Substitutions in a minibinder against BetI

Arginine marks this site on the HTH-type transcriptional regulator BetI, from Alphaproteobacteria. It recurs along the target's helices, setting positive charges around a patch of aliphatic and aromatic side chains. The binder is a 64-residue minibinder. Nothing here is measured in a laboratory: every structure and every outcome is computed.

Target sequence: MPKLGMEPIRRAALVKATIDVIGAQGSLDVTVSQIAKRAGMSSALAHHYFGGKNQIFLAAMRQILRDFAVEVREKLHTSHTPRARAEALIAASFAPSCFAPSTVSAWMTLYAQAATQPEMHRLLLLYQRRLHSNLTHALRPLSPSPVDDAATMAALIDGLYLRAALARDTDPDTAHATALRALDRLTGANT

Starting binder: MTRLEKIIAIIKEARENGLEYPFSFEYADEMEEIADKYGIDYLDLPDEDDPDVIAAKEYLDKQK

Predicted structure:
């Protein structure tokens, strides 16, 4: 049996190893054995904690969403107006940590597996609902159509992230500025 | 419990912990935990425009 307190440490190590292996390989074609080796444990012990590859991927993506939520919370902590809250959500989406190769690969894994893996689909919906709900709340005093404008902004944020992360025809700072200009146009704060 | 009674309980407990409905990144884990107590999946929590959310907020505001 694992020693007292070792289970959280070993689960976290497997989650980190999964993110690292996906990032290094740039593909979903990884095995529990590869992940366990990266984490410094046997395949048998890795299976003890998660049962299989899909469960390890689920845990890794859940951690990516938690890391994103921490980024959002940190920026919202100092955001005391509706405009500042909308800007904080945009800034969190384009923070440097979001563009680490392993983080990019994890998001692409989520999108790729959401089509066929119900638990990954749920995580995608959870992310989308959280982003849309937060944007709607921030936009309510700023827009006559906050629900629709939040949907527009959420979709734009996701598209800009994808283009900056994969196509590389837009760097993260340019993507961030583009999202802020769209916010201005939707809320009537145009120049 | 009715849907309205569940939503009242969720909003009340969130407010007692200094949290404001609706679900958001700022309160994500806390709101998932509270919703689970009343058998509501976080993904099924209604948005602020839902009639039961409006009614629940009005009910709780009158209690003050």
């Amino acid at each position: 049996m694992p020693k007292l307190g070792m289970e959280p440490i070993r689960r976290a190590a497997l989650v980190k190893a999964t993110i690292d292996v996906i990032g290094a390989q740039g593909s979903l074609d990884v095995t529990v054995s590869q992940i366990a080796k990266r984490a410094g444990m046997s395949s048998a012990l890795a299976h003890h904690y998660f049962g299989g590859k899909n469960q390890i991927f689920l845990a890794a993506m859940r951690q990516i969403l938690r890391d994103f939520a921490v980024e959002v919370r940190e920026k919202l902590h100092t955001s005391h107006t509706p405009r500042a809250r909308a800007e904080a959500l945009i800034a969190a989406s384009f923070a440097p940590s979001c563009f680490a190769p392993s983080t990019v690969s994890a998001w692409m894994t989520l999108y790729a597996q959401a089509a066929t893996q119900p638990e990954m689909h749920r995580l995608l919906l959870l992310y989308q609902r959280r982003l849309h709900s937060n944007l709607t709340h921030a936009l309510r005093p700023l827009s006559p159509s906050p629900v629709d404008d939040a949907a527009t902004m959420a979709a734009l944020i996701d598209g800009l992230y994808l283009r900056a992360a994969l196509a590389r025809d837009t760097d993260p700072d340019t993507a961030h500025a583009t999202a802020l200009r769209a916010l201005d146009r939707l809320t009537g704060a145009n120049t | 419990m009715t849907r309205l009674e569940k939503i009242i309980a969720i909003i009340k407990e969130a407010r007692e912990n200094g949290l404001e409905y609706p679900f958001s990144f700022e309160y994500a884990d806390e709101m998932e935990e509270i919703a689970d107590k009343y058998g509501i999946d976080y993904l099924d929590l209604p948005d602020e425009d839902d009639p039961d959310v409006i009614a629940a907020k009005e009910y709780l505001d009158k209690q003050k």

In the starting model, the binder's loop residue Phe25 lies against the target's Phe68, Ala69, Val72, Tyr127, Arg130, Leu131 and Asn134. The binder's Tyr42 and Leu43 rest on the target's Leu126, while its Glu30, Asp41, Asp47, Glu48 and Asp49 pair with target arginines. Each variant is built on the best design so far, the incumbent, and compared with it. All substitutions are in the binder.

1. In the Tyr21Ile variant, predicted recognition of the target is better. Tyr21, in a loop, has no stable contact with the target, whereas isoleucine packs against the target's Asn134 and His137. The pose shifts, and the binder gains hydrogen bonds from Glu20 to His137 and from Glu26 to Asn134, plus a salt bridge from Asp41 to the target's Arg66. Binder Phe25 stops packing on Asn134, and Leu45 loses its backbone hydrogen bond to the target's Arg129. A compact, branched hydrocarbon may fit this edge of the site more readily than a phenol ring. Tyr21Ile is carried forward in the new incumbent.

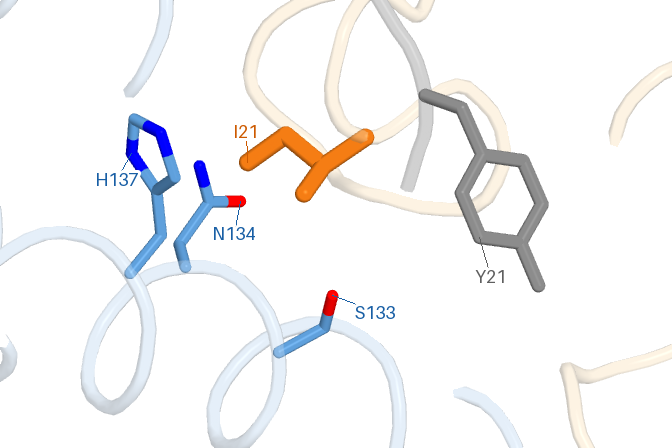
Tyr21Ile beside target Ser133, Asn134 and His137, with the old side chain in gray, the new one in orange and target residues in blue. Each close-up shows one of several predicted models, with close polar atoms joined by dashes; the text counts only contacts that most of the models share.

2. Leu43Arg with Glu48Trp, both in a binder loop, is predicted to disfavor binding. In the incumbent, Leu43 packs against the target's Arg62 and Leu65. In the shifted pose, arginine forms a salt bridge with the target's Glu119 but also brings its positive charge close to Arg122. Trp48 packs on and hydrogen-bonds to the target's Ser133, where the glutamate had no lasting partner. The binder's Glu20 and Glu26 lose their new hydrogen bonds, and Ile21 leaves Asn134. Charge repulsion is a plausible cost, though the effects of the substitutions cannot be separated.

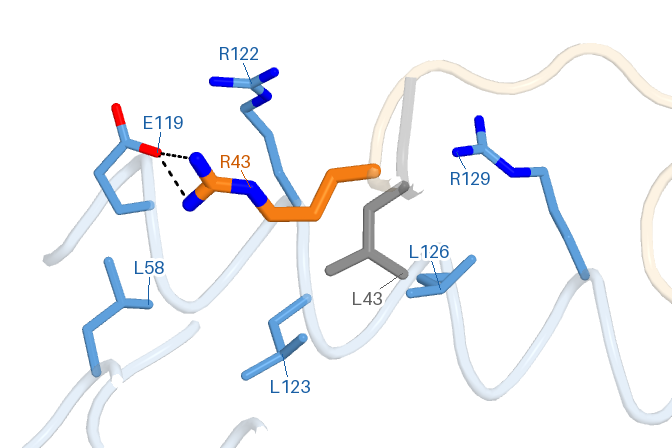
Leu43Arg near target Glu119, Arg122, Leu123 and Arg129, with the old binder laid onto the new pose.

3. By the model's reckoning, the variant with Glu26Asp and Ala28Ser is a much weaker binder than the incumbent. No reliable arrangement of the complex emerges. The incumbent's loop residue Glu26 packs on the target's Leu76, forms a salt bridge with Arg85 and hydrogen-bonds to Asn134. Ala28, in the binder's second helix, only grazes the target's Ala69. Aspartate shortens one side chain and serine makes the other polar, and this variant alone cannot show which matters.

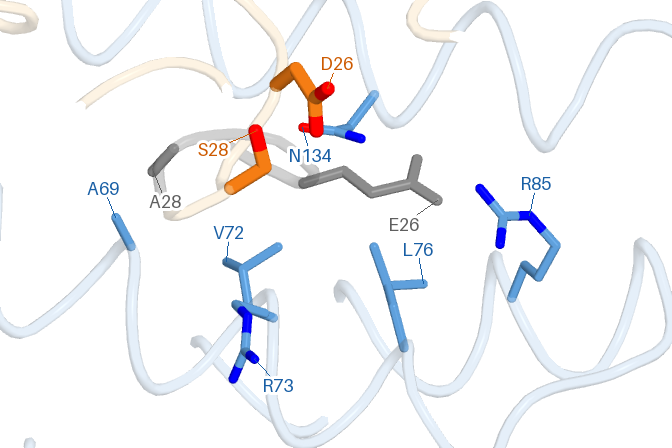
Glu26Asp and Ala28Ser near target Ala69, Leu76, Arg85 and Asn134, with the variant laid onto the earlier design's pose.

4. If the binder is given Phe23Trp and Leu43Asp, it will likely bind the target worse. Loop residue Phe23 only brushes the target's Arg130 and Ser133, and tryptophan there makes a backbone hydrogen bond to Ser133. Asp43 trades leucine's packing for a salt bridge with the target's Arg62, while the binder's Asp41 loses its own bridge to that arginine. The hydrogen bonds from binder Glu20 to His137 and Glu26 to Asn134 also go. Both charges tried at position 43 accompany a decline, which suggests a preference for a nonpolar side chain, but neither is tested alone.

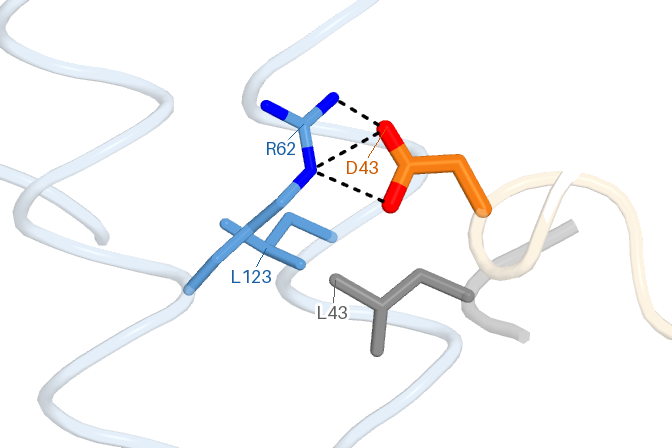
Leu43Asp near target Arg62 and Leu123, with the old binder laid onto the new pose.

5. Next is Phe25Lys. This binder is predicted to bind far more weakly than the incumbent. Phenylalanine fills the largely hydrophobic patch formed by the target's Phe68, Ala69, Val72, Tyr127, Arg130 and Leu131, with its backbone hydrogen-bonded to Asn134. With lysine, the model cannot place the binder with confidence. Losing the ring and putting a positive charge into this patch, next to an arginine, could both contribute.

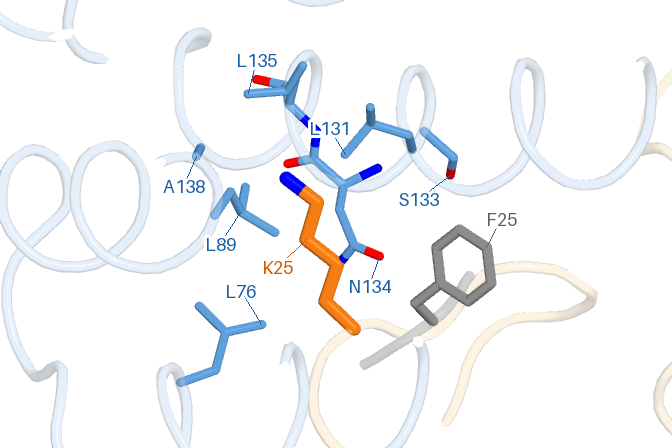
Phe25Lys near target Leu76, Leu89, Leu131 and Asn134, with the variant laid onto the earlier design's pose.

6. The Phe25Leu variant looks, in the model, like a much worse binder than the incumbent. Again there is no trustworthy pose. Leucine is hydrophobic and uncharged, so an unwelcome charge cannot be the whole explanation at this position. It may lack the broad, flat face with which phenylalanine spans the target from Phe68 to Leu131.

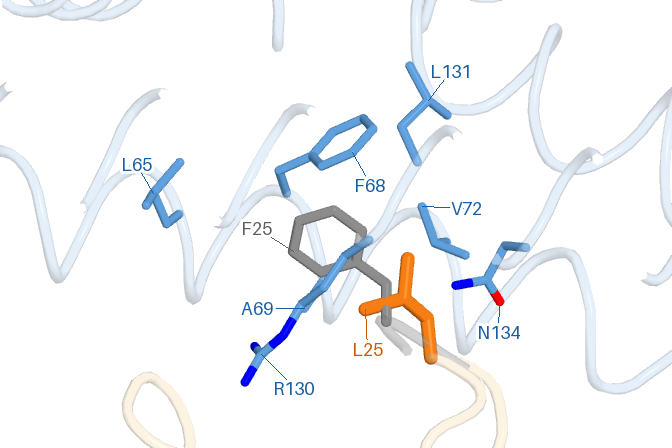
Phe25Leu among target Phe68, Ala69, Val72, Arg130 and Leu131.

7. In the Ile21Thr variant, predicted recognition of the target is poorer. Threonine still packs on the target's His137 but no longer on Asn134, and the binder's Glu26 loses its hydrogen bond to Asn134. Threonine shares isoleucine's branching but is smaller and more polar. Taken with the original tyrosine, this suggests that the position suits a medium-sized aliphatic side chain.

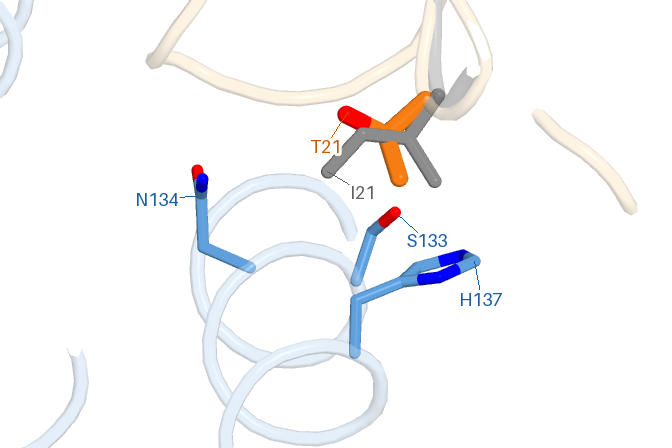
Ile21Thr beside target Ser133, Asn134 and His137.

8. Asp29Glu with Asp44Gln disfavors binding in the prediction. Asp29, in the binder's second helix, packs on and forms a salt bridge with the target's Arg73; the longer glutamate pairs with Arg66 instead. Loop residue Asp44 bridges to the target's Arg62 and Arg122, whereas neutral glutamine finds no consistent partner. The pose shifts, and the binder's Glu26 moves from Leu76 and Arg85 to Arg73. The lost charge pairs probably outweigh the new contacts, although neither substitution can be singled out.

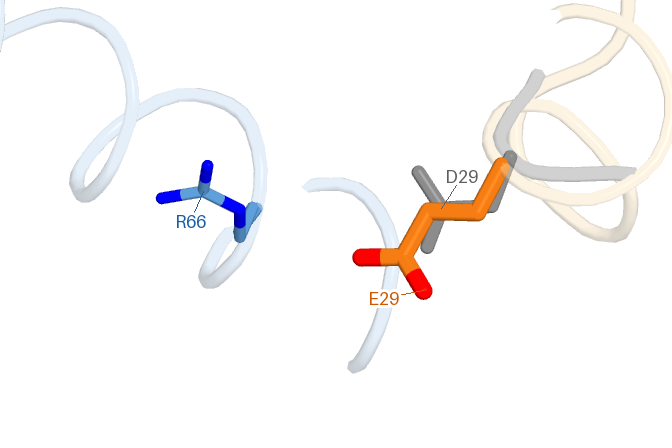
Asp29Glu near target Arg66, with the old binder laid onto the new pose.

9. By the model's reckoning, the Glu26Pro variant is a weaker binder than the incumbent. Glutamate's contacts with the target's Leu76, Arg85 and Asn134 give way to a backbone hydrogen bond to Ser133. The binder shifts, so that its Tyr42 meets the target's Ala69 while its Glu20 and Ile21 come away from His137. Proline has neither glutamate's reach nor its charge, and it restricts the backbone, any of which could displace this loop.

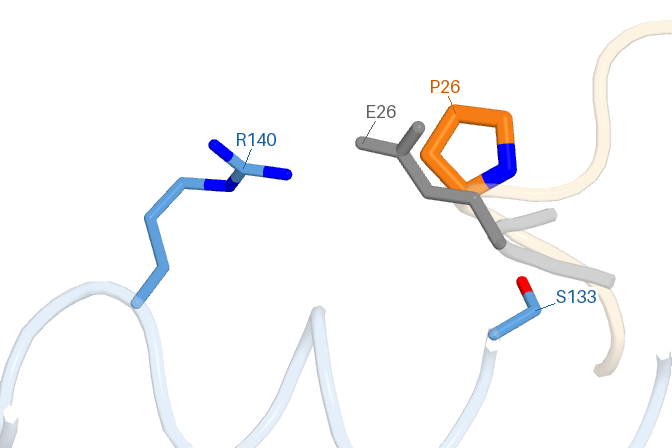
Glu26Pro near target Ser133 and Arg140, with the old binder laid onto the new pose.

10. If the binder is given Glu26Asp alone, it will likely bind the target far worse. The model settles on no credible complex, so this substitution is enough to reproduce the collapse of variant 3 without Ala28Ser. Aspartate keeps the charge but is a methylene shorter, perhaps too short to lie along the target's Leu76 and still reach Arg85. The contacts do not explain why it fares worse than proline.

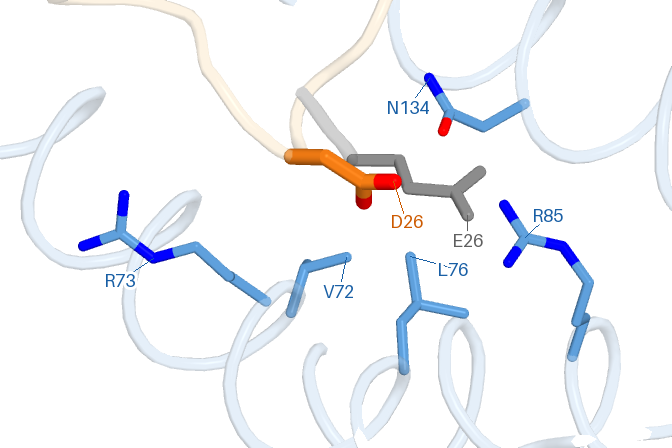
Glu26Asp near target Arg73, Leu76, Arg85 and Asn134.

11. Next is Glu20Ile. This binder is predicted to bind about as strongly as the incumbent. Loop residue Glu20 hydrogen-bonds to the target's His137, while isoleucine makes only glancing contact with it. That bond appears to be worth little, as is common where water can supply a replacement. The substitution is not carried forward.

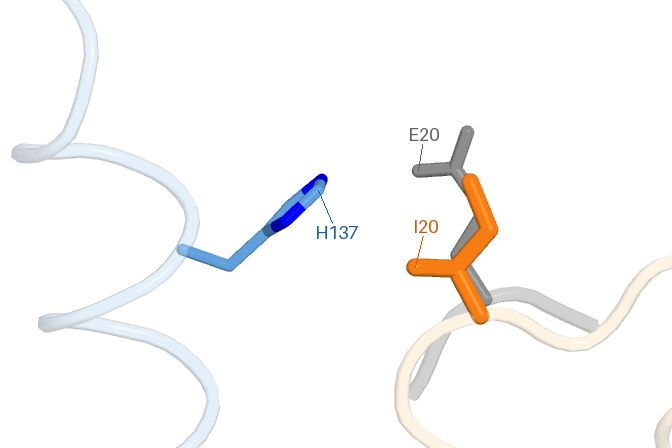
Glu20Ile beside target His137.

12. The variant with Phe25Asn and Asp47Ala looks, in the model, like neither a better nor a worse binder than the incumbent. Asn25 keeps the backbone hydrogen bond to the target's Asn134 and packs on Ala69, Val72 and Arg130, but gives up Phe68, Tyr127 and Leu131. Loop residue Ala47 still packs on the target's Arg129, without aspartate's salt bridge. Elsewhere, the binder's Asp29 and Glu30 gain bridges to the target's Arg66 and Arg73, while Asp41 loses Arg66 and Glu26 loses a hydrogen bond to Asn134. The contacts leave it unclear why asparagine is tolerated when leucine is not. Asp47Ala may compensate, but it is not tested alone. The incumbent stays.

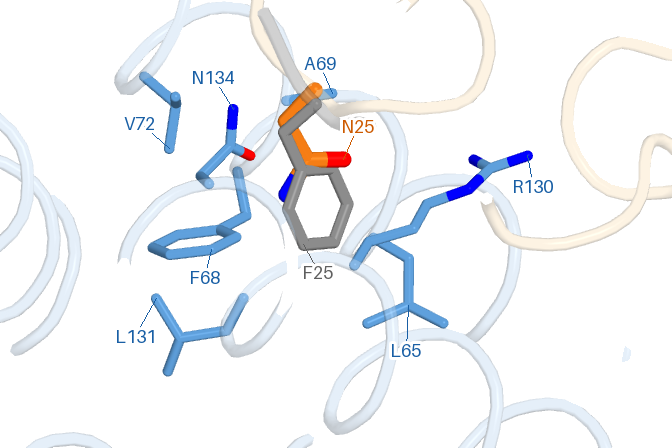
Phe25Asn among target Phe68, Ala69, Val72, Arg130 and Asn134.

13. In the Glu20Val variant, predicted recognition of the target is intact. Like isoleucine, valine merely skims the target's His137 and cannot replace glutamate's hydrogen bond. The agreement suggests that this bond is dispensable, and that its loss is unlikely to account for the declines in variants 2, 4 and 9. Glu20 is retained.

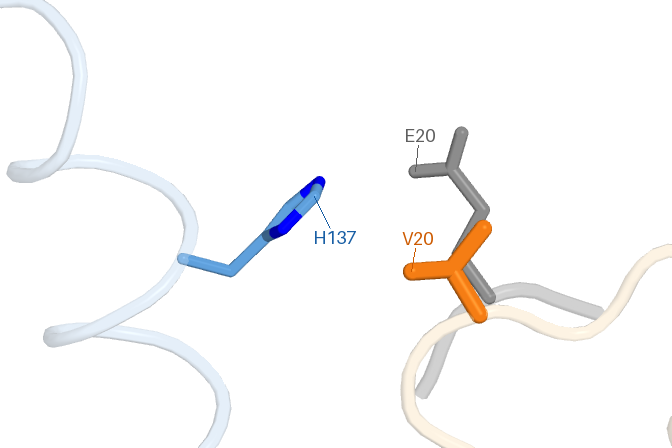
Glu20Val beside target His137.

14. Phe25Met, within the binding loop, is predicted to disfavor binding strongly. No dependable pose remains in place of phenylalanine's fit against the target's Phe68, Val72, Tyr127 and Leu131. Methionine is nonpolar and close in volume, but narrow and flexible. Together with leucine, it suggests that hydrophobicity alone does not suffice here, while the asparagine variant shows that a ring is not required in every background.

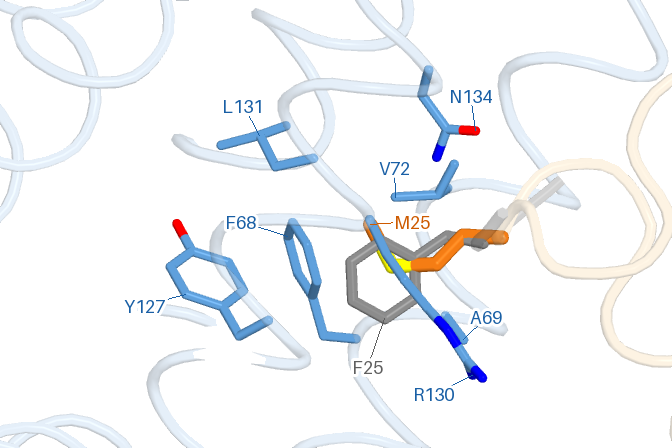
Phe25Met among target Phe68, Val72, Tyr127, Arg130 and Leu131.

15. By the model's reckoning, the Phe23Glu variant is a weaker binder than the incumbent. Phenylalanine's light touch on the target's Arg130 and Ser133 is lost, and glutamate holds no contact despite the many arginines. The pose shifts: the binder's Asp29 reaches the target's Leu76 and Asn134, its Glu32 pairs with Arg130, and its Ile21 leaves Asn134 and His137. Phe23 may help shape the binder's own loop, since its slight target contacts hardly explain the change.

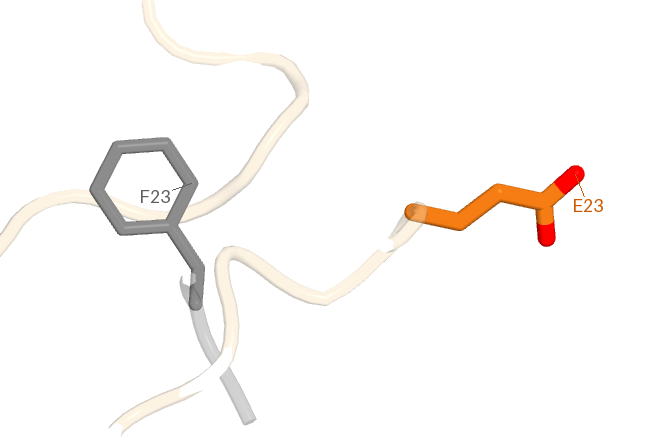
Phe23Glu, with the old binder laid onto the new pose and no target residue close enough to be drawn.

16. If the binder is given Asp36Glu and Asp47Pro, it will likely bind the target far better. Position 36, in the second helix, has no persistent target contact with either side chain. Pro47 keeps the packing on the target's Arg129 and gives up the salt bridge. In the shifted pose, the binder's Ala28 packs on the target's Arg130 and its Glu32 gains salt bridges to Arg62 and Arg130. The hydrogen bonds from binder Glu20 to His137 and Glu26 to Asn134 are lost, as is Ile21's packing on Asn134. Proline may stiffen the loop, and glutamate favors a helix more than aspartate does, so either could help seat the binder. Neither is isolated, and both are carried forward.

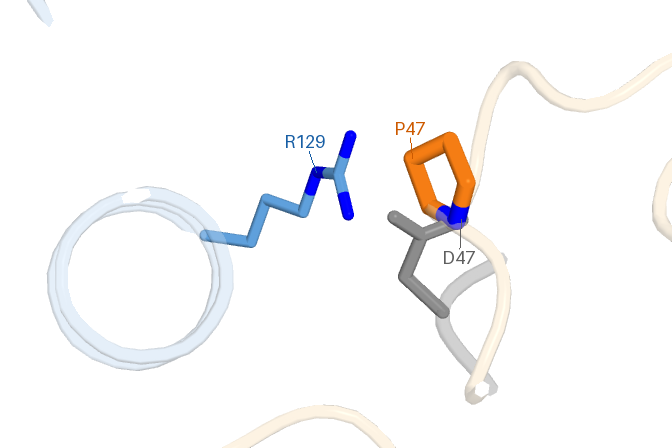
Asp47Pro beside target Arg129.

Variant 16 is the best design overall. It carries Tyr21Ile, Asp36Glu and Asp47Pro, has a confidently modelled interface, and is predicted to bind far better than the starting design.

Final binder: MTRLEKIIAIIKEARENGLEIPFSFEYADEMEEIAEKYGIDYLDLPPEDDPDVIAAKEYLDKQK

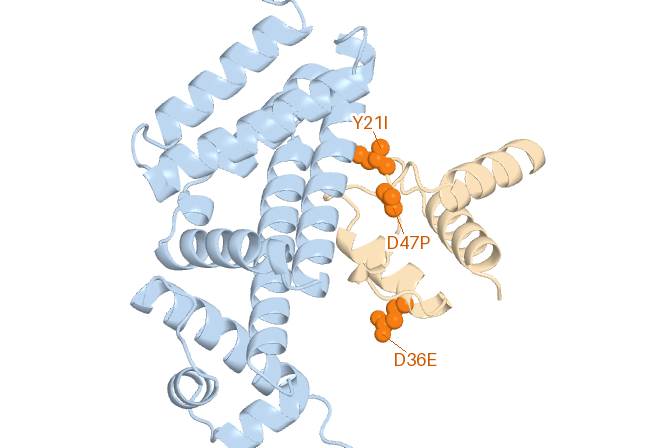
The whole final complex, with the target in pale blue, the binder in pale orange and side chains that differ from the start as orange spheres.

For this target, the predictions favor a nonpolar center surrounded by well-placed acids. The strongest evidence concerns the binder's Phe25, whose ring covers the patch around the target's Phe68, Val72, Tyr127 and Leu131, and its Glu26, which is long enough to reach Leu76 and Arg85. Isoleucine at binder position 21, against the target's His137, is favored over tyrosine or threonine. Position 20 tolerates an acid or a branched hydrocarbon.

With less certainty, the predictions favor keeping the binder's Leu43, which finally packs on the target's Glu119, Arg122 and Leu123, and its Asp29, Glu32 and Asp44, which pair respectively with Arg73, with Arg62, Arg66 and Arg130, and with Arg122. Pro47, against the target's Arg129, is favored in combination with Glu36, and needs no salt bridge there.

The predictions argue against lysine, leucine or methionine at binder position 25, aspartate or proline at 26, glutamate at 23 and, tentatively, either charge at 43. Even on this arginine-rich surface, an acid appears to help only where its length and position bring it to a partner without displacing better contacts.